# Designing a minibinder against an ArsR/SmtB family regulator

The target is a metalloregulator ArsR/SmtB family transcription factor from Uruburuella suis.

Target sequence: MSLAHYFTHIAHLIGHPSRALMLDALLGAEALPATALAESAGISAQTASRHLQLLADAGLLRVQQQGKFRYFRIADNQVYHLLQQLAEIRLGSKPQSVMAGEPALHTLRRCYDHMAGRQGVALTQALLAQQKLLADAANGRFVITDAGRLWLETLDIAALQPHTAWCMDWTEQVPHIAGWLGAALFDAFAARSYVHASATAPRVLRLTEKGRAFLAREFGLAA

Starting binder sequence: SRTERFVEDMLEFARPPLPFVYRQFRRRVEELVEEYRGTGRDRELRLAIIRALIRYQRVNRYARQ

All structures and binding outcomes here are computed predictions, and none comes from an experiment.

## Binder helices 1 and 3

The first variant makes the mutations R43T, R46A and R61L, and ranks far worse than the starting design, which remains the baseline, the best design so far. Binder R43 and R46 originally form salt bridges with target E39, while binder R61 only grazes the target. The variant cannot be placed reliably, so its contacts are unknown. Removing both positive charges beside target E39 at once is a plausible cause.

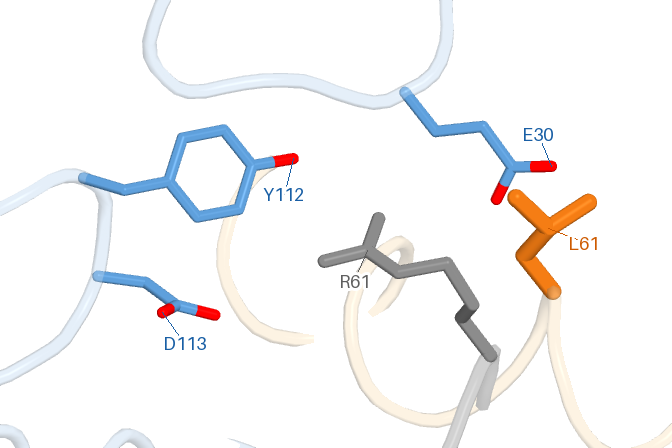
R61L is overlaid on the earlier pose near target E30, Y112 and D113, with the old side chain gray, the new one orange and target residues blue. These views use one predicted model apiece and draw its polar contacts as dashes; the text follows the consensus of the predictions, so the two can differ.

With P16M, P17L and Y62R, the design ranks far better and becomes the baseline. Neither proline has a steady partner, whereas binder M16 rests against target Q66 and Y71, and binder L17 brushes target A31. Binder R62 gives up the tyrosine's contacts, including a hydrogen bond to target D113. Methionine's reach, or a more regular helix without prolines, may outweigh that loss.

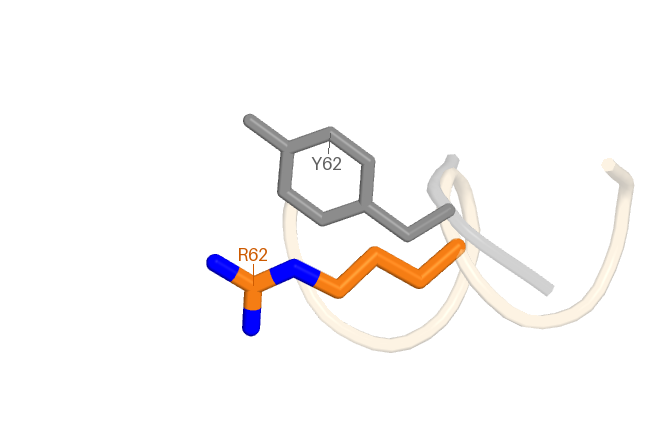
Y62R is shown with the old binder laid onto the new pose and no target residue close enough to draw.

The combination of R2H, R51H and Q57W comes out far behind in the prediction. Binder H2 loses the arginine's salt bridge to target E39, and binder position 51 stays unengaged. Binder W57 covers target A29, E30 and A31, but lacks the glutamine's hydrogen bond to the E30 backbone. Extra bulk may be a poor substitute for these polar contacts.

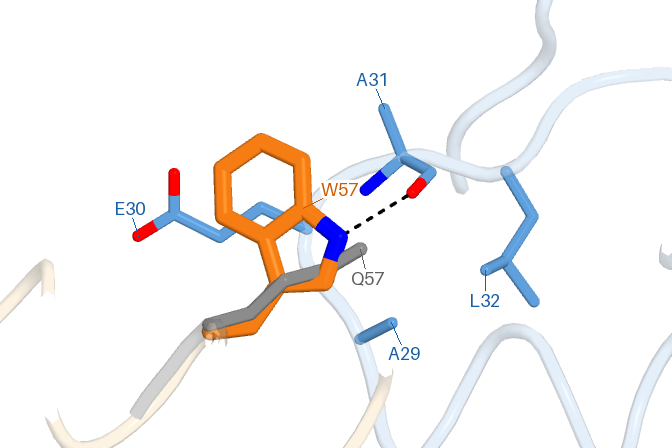
Q57W is shown beside target A29, E30, A31 and L32.

Next, Y22R, R51D and Y56L together rank worse. None of the original side chains holds the target steadily, and binder D51 merely grazes target A197. Elsewhere, binder M10 leaves target P33 and binder E12 loses its salt bridge to target K68. Those losses may matter, but the contacts at the mutated sites do not explain them.

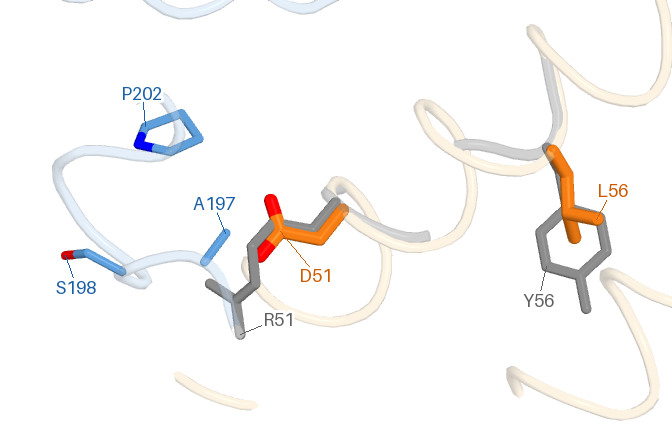
R51D and Y56L appear with target A197, S198 and P202.

The set R43K, R46Y and I54S is predicted to be harmful. Binder K43 gains a salt bridge to target E39 as binder Y46 gives one up. Binder I54 lies against target G28, A29 and L32, whereas serine reaches only A29. A small polar side chain probably covers this nonpolar patch poorly.

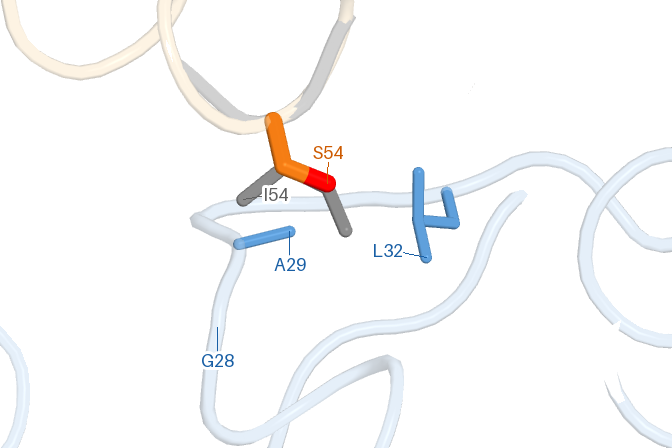
I54S is shown against target G28, A29 and L32.

## Around target E39, R110 and H196

A variant carrying F20D, R46N and R51D comes out ahead in the prediction and becomes the baseline. Binder N46 trades the salt bridge with target E39 for a hydrogen bond, and binder D20 has no steady partner. Binder D51 now pairs with target R110, while binder R28 gains contact with target A190 and A191. The new charge pair plausibly helps. R51D also appears in an earlier, lower-ranked variant without that bridge, so its value seems to depend on context.

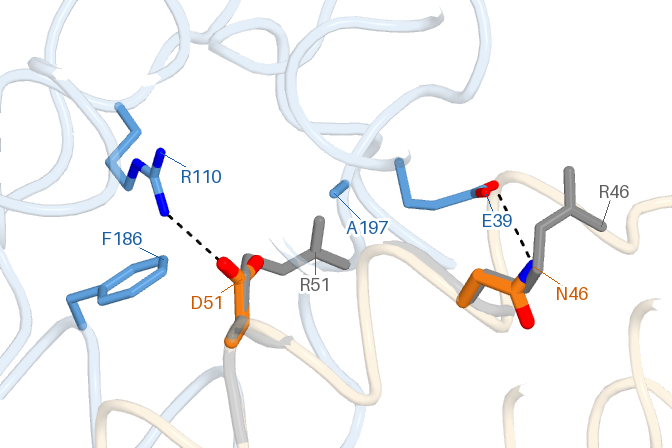
R46N and R51D appear with target E39, R110, F186 and A197.

Introducing Y36W, L47F and R61L is expected to hurt. Binder W36 keeps the tyrosine's contact with target H196, and binder L61 loses only a faint touch on target E30. Binder F47 retains the leucine's partners and adds target S40, S198 and P202. These contacts leave the result unexplained, and show that touching more surface need not improve a design.

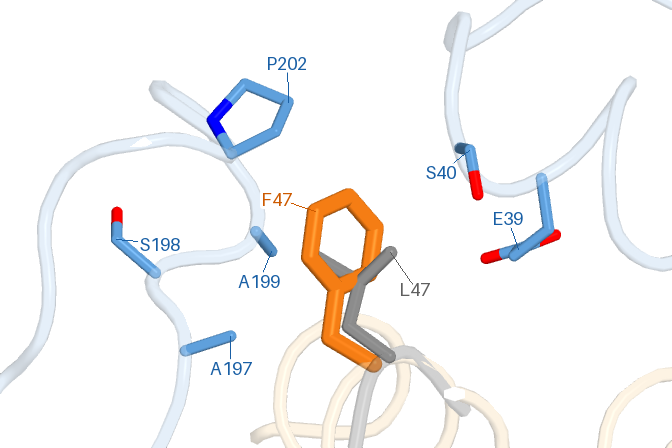
L47F is shown among target E39, S40, A197, S198, A199 and P202.

The variant with E12R, R43K and E44M ranks far worse. Binder R12 puts a positive charge beside target K68, replacing a salt bridge, and binder M44 loses the bridge to target R206. Binder K43 pairs with target E39 but drops the arginine's backbone hydrogen bonds. The binder shifts, plausibly because two basic target residues have lost acidic partners.

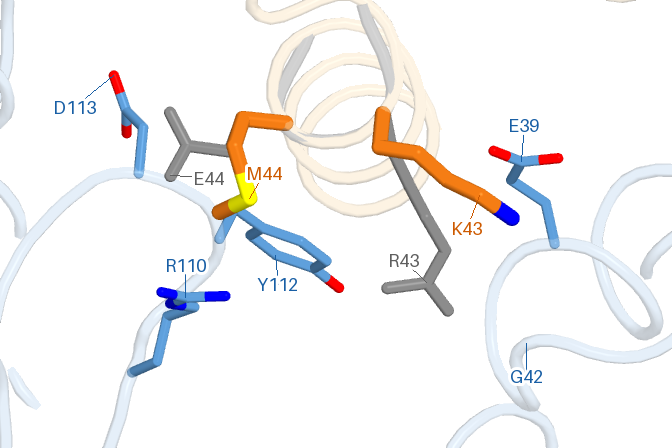
R43K and E44M appear with target E39, G42, R110, Y112 and D113.

Together, M16P, R28E and R62Y come out behind in the prediction. Binder P16 still meets target Q66 but no longer Y71. Binder E28 loses the arginine's hold on target A190, A191 and S193, while binder position 62 stays marginal. The binder moves and its helix 2 also lets go of target H196, so losses on either helix could be responsible.

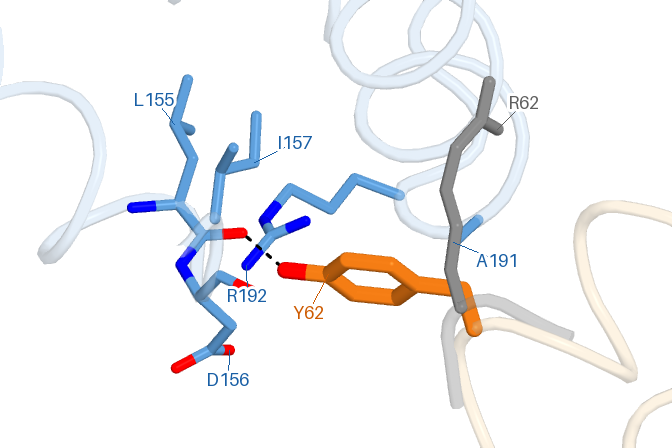
R62Y is shown near target L155, D156, I157, A191 and R192.

## Around target L32, Y71 and S193

Making D9P, F13L and R55I is predicted to be very harmful. Binder F13 nestles among target L32, P33, F69 and Y71; in the shifted complex, leucine meets only target A31 and Y71. Binder P9 loses the salt bridge to target K68, and binder I55 exchanges target D187 for F186. Losing the aromatic ring and putting proline inside a helix are both likely costs.

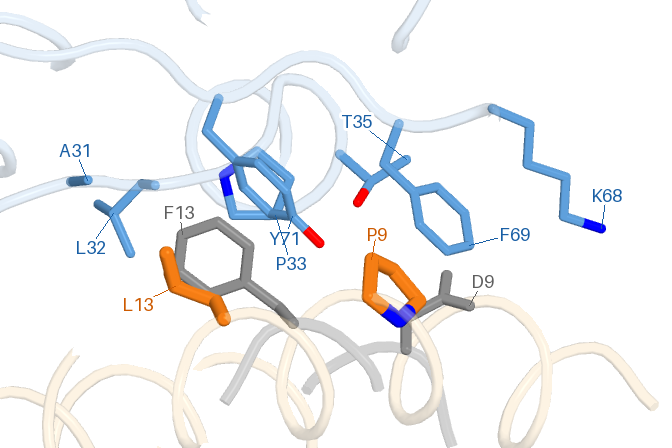
F13L and D9P appear with target A31, L32, P33, K68, F69 and Y71.

The mutations M16Q, D51L and I54V leave the design far behind in the prediction. Binder Q16 loses target Y71, and the shorter binder V54 loses target L32. Binder L51 lies against target R110, F186 and A197 but cannot form the aspartate's salt bridge. Each mutation removes an interaction, so their shares cannot be separated.

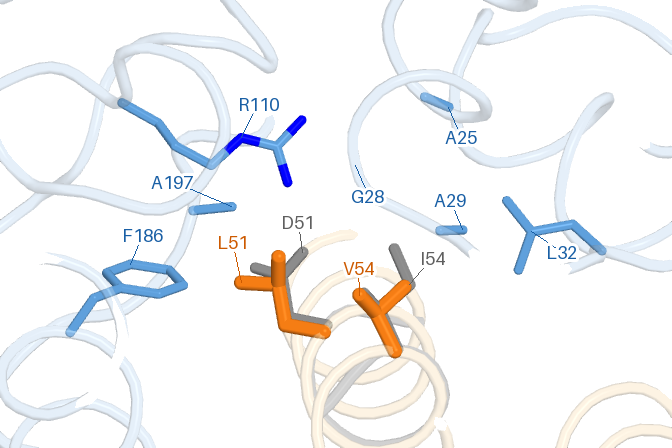
I54V and D51L appear with target A29, L32, R110, F186 and A197.

Combining E35L, E44T and A48I is expected to hurt badly. Binder E35 hydrogen-bonds to target S193 and H196, and binder E44 pairs with target R206, whereas none of the new side chains finds a steady partner. Binder R28 also comes away from the target. This region appears to favor polar side chains long enough to reach it.

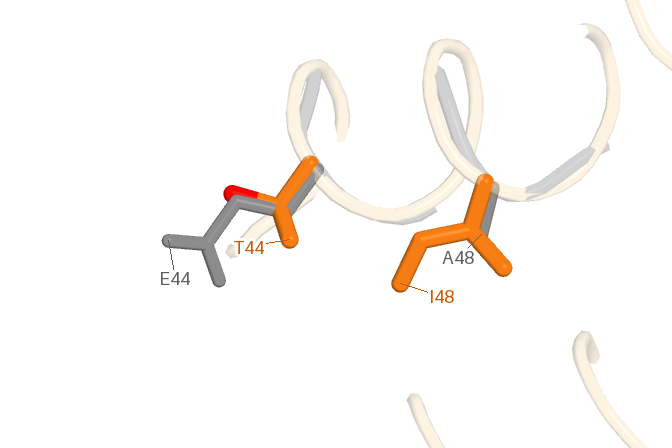
E44T and A48I are shown with no target residue near enough to draw.

With E12P, R41K and I54L, the design ranks far worse. Binder L54 keeps the isoleucine's contacts with target A29 and L32, and binder K41 avoids the arginine's close approach to positively charged target R206. However, target K68 loses its salt bridges to binder positions 9 and 12. Proline is the likeliest cause, since it removes a charge and may distort helix 1.

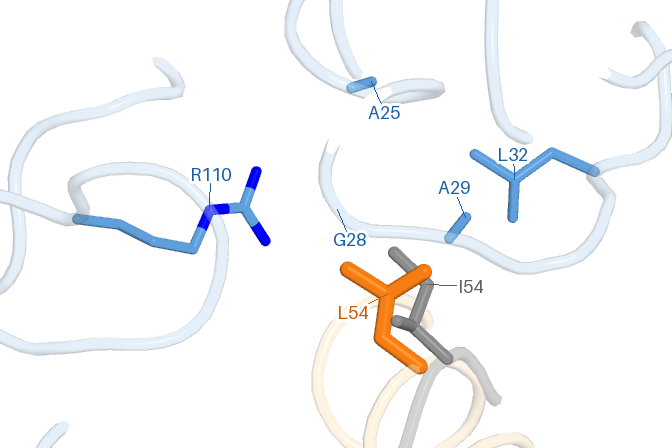
I54L is shown beside target A25, G28, A29, L32 and R110.

The set M16P, E35R and A48E is predicted to be harmful. Binder P16 again loses target Y71, binder R35 lacks the hydrogen bonds to target S193 and H196, and binder E48 finds no partner. Binder F13 shifts onto target Q66, as in the other M16P variant, which suggests that the proline drives this rearrangement.

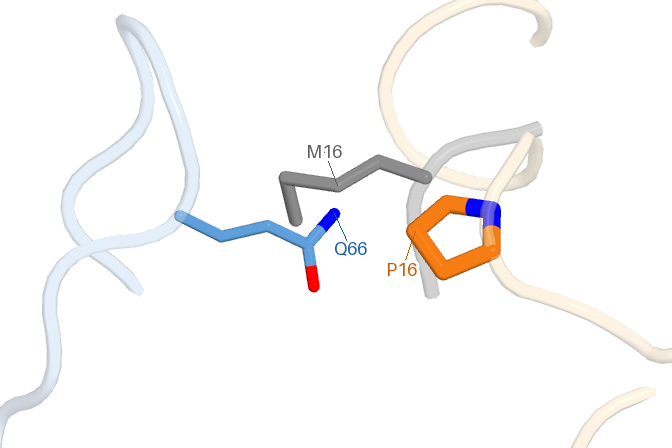
M16P is shown next to target Q66.

A variant with L17F, R43Q and Q57E comes out far behind in the prediction. Binder F17 settles on target Q66, F69 and Y71, but binder M10, F13 and M16 each lose contact with a partner as the complex shifts. Binder Q43 loses target A199. Binder E57 brings a negative charge beside target E30 and loses the hydrogen bond to target A31. Repulsion and crowding may both contribute.

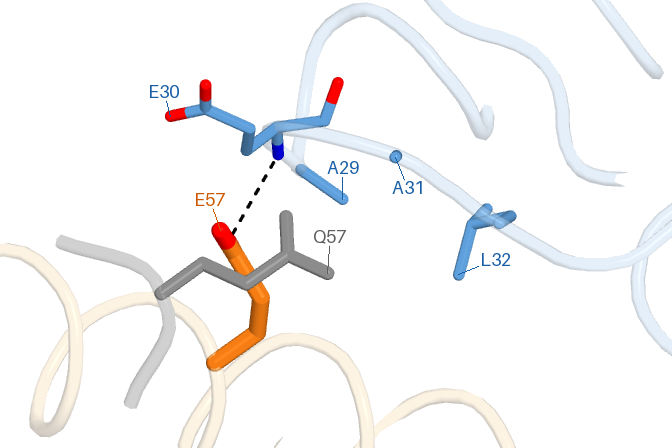
Q57E is shown beside target A29, E30, A31 and L32.

## The whole interface

The best design carries P16M, P17L, F20D, R46N, R51D and Y62R. It ranks far better than the start, and its interface is predicted with confidence.

Final binder sequence: SRTERFVEDMLEFARMLLPDVYRQFRRRVEELVEEYRGTGRDRELNLAIIDALIRYQRVNRRARQ

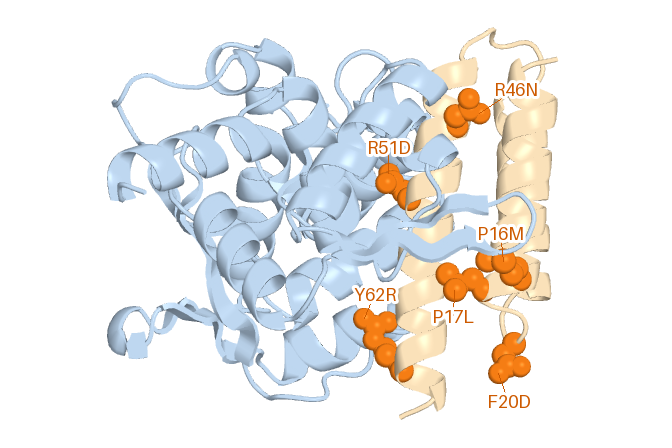
The final complex shows the target in pale blue and the binder in pale orange, with side chains that differ from the start as orange spheres.

Because the mutations come in groups, preferences at single positions are inferences. The predictions favor a nonpolar center: an aromatic binder F13 against target L32, P33, F69 and Y71, a flexible binder M16 reaching target Y71, and a binder I54 large enough to span target A29 and L32. Binder F6, M10, L47, I50 and L53 extend this packing.

Around that center, they favor acidic side chains facing the target's basic ones: binder D9 and E12 at target K68, binder E44 at target R206, and binder D51 at target R110. Hydrogen bonds complete the interface, from binder R28 and E35 to the target's A190 to H196 stretch, from binder R43 and N46 to target E39, and from a neutral binder Q57 to the backbone of target E30 and A31.

The predictions disfavor proline in the contacting part of binder helix 1, like charges beside target K68 or E30, smaller side chains at binder positions 13 and 54, and nonpolar replacements for the paired acidic residues.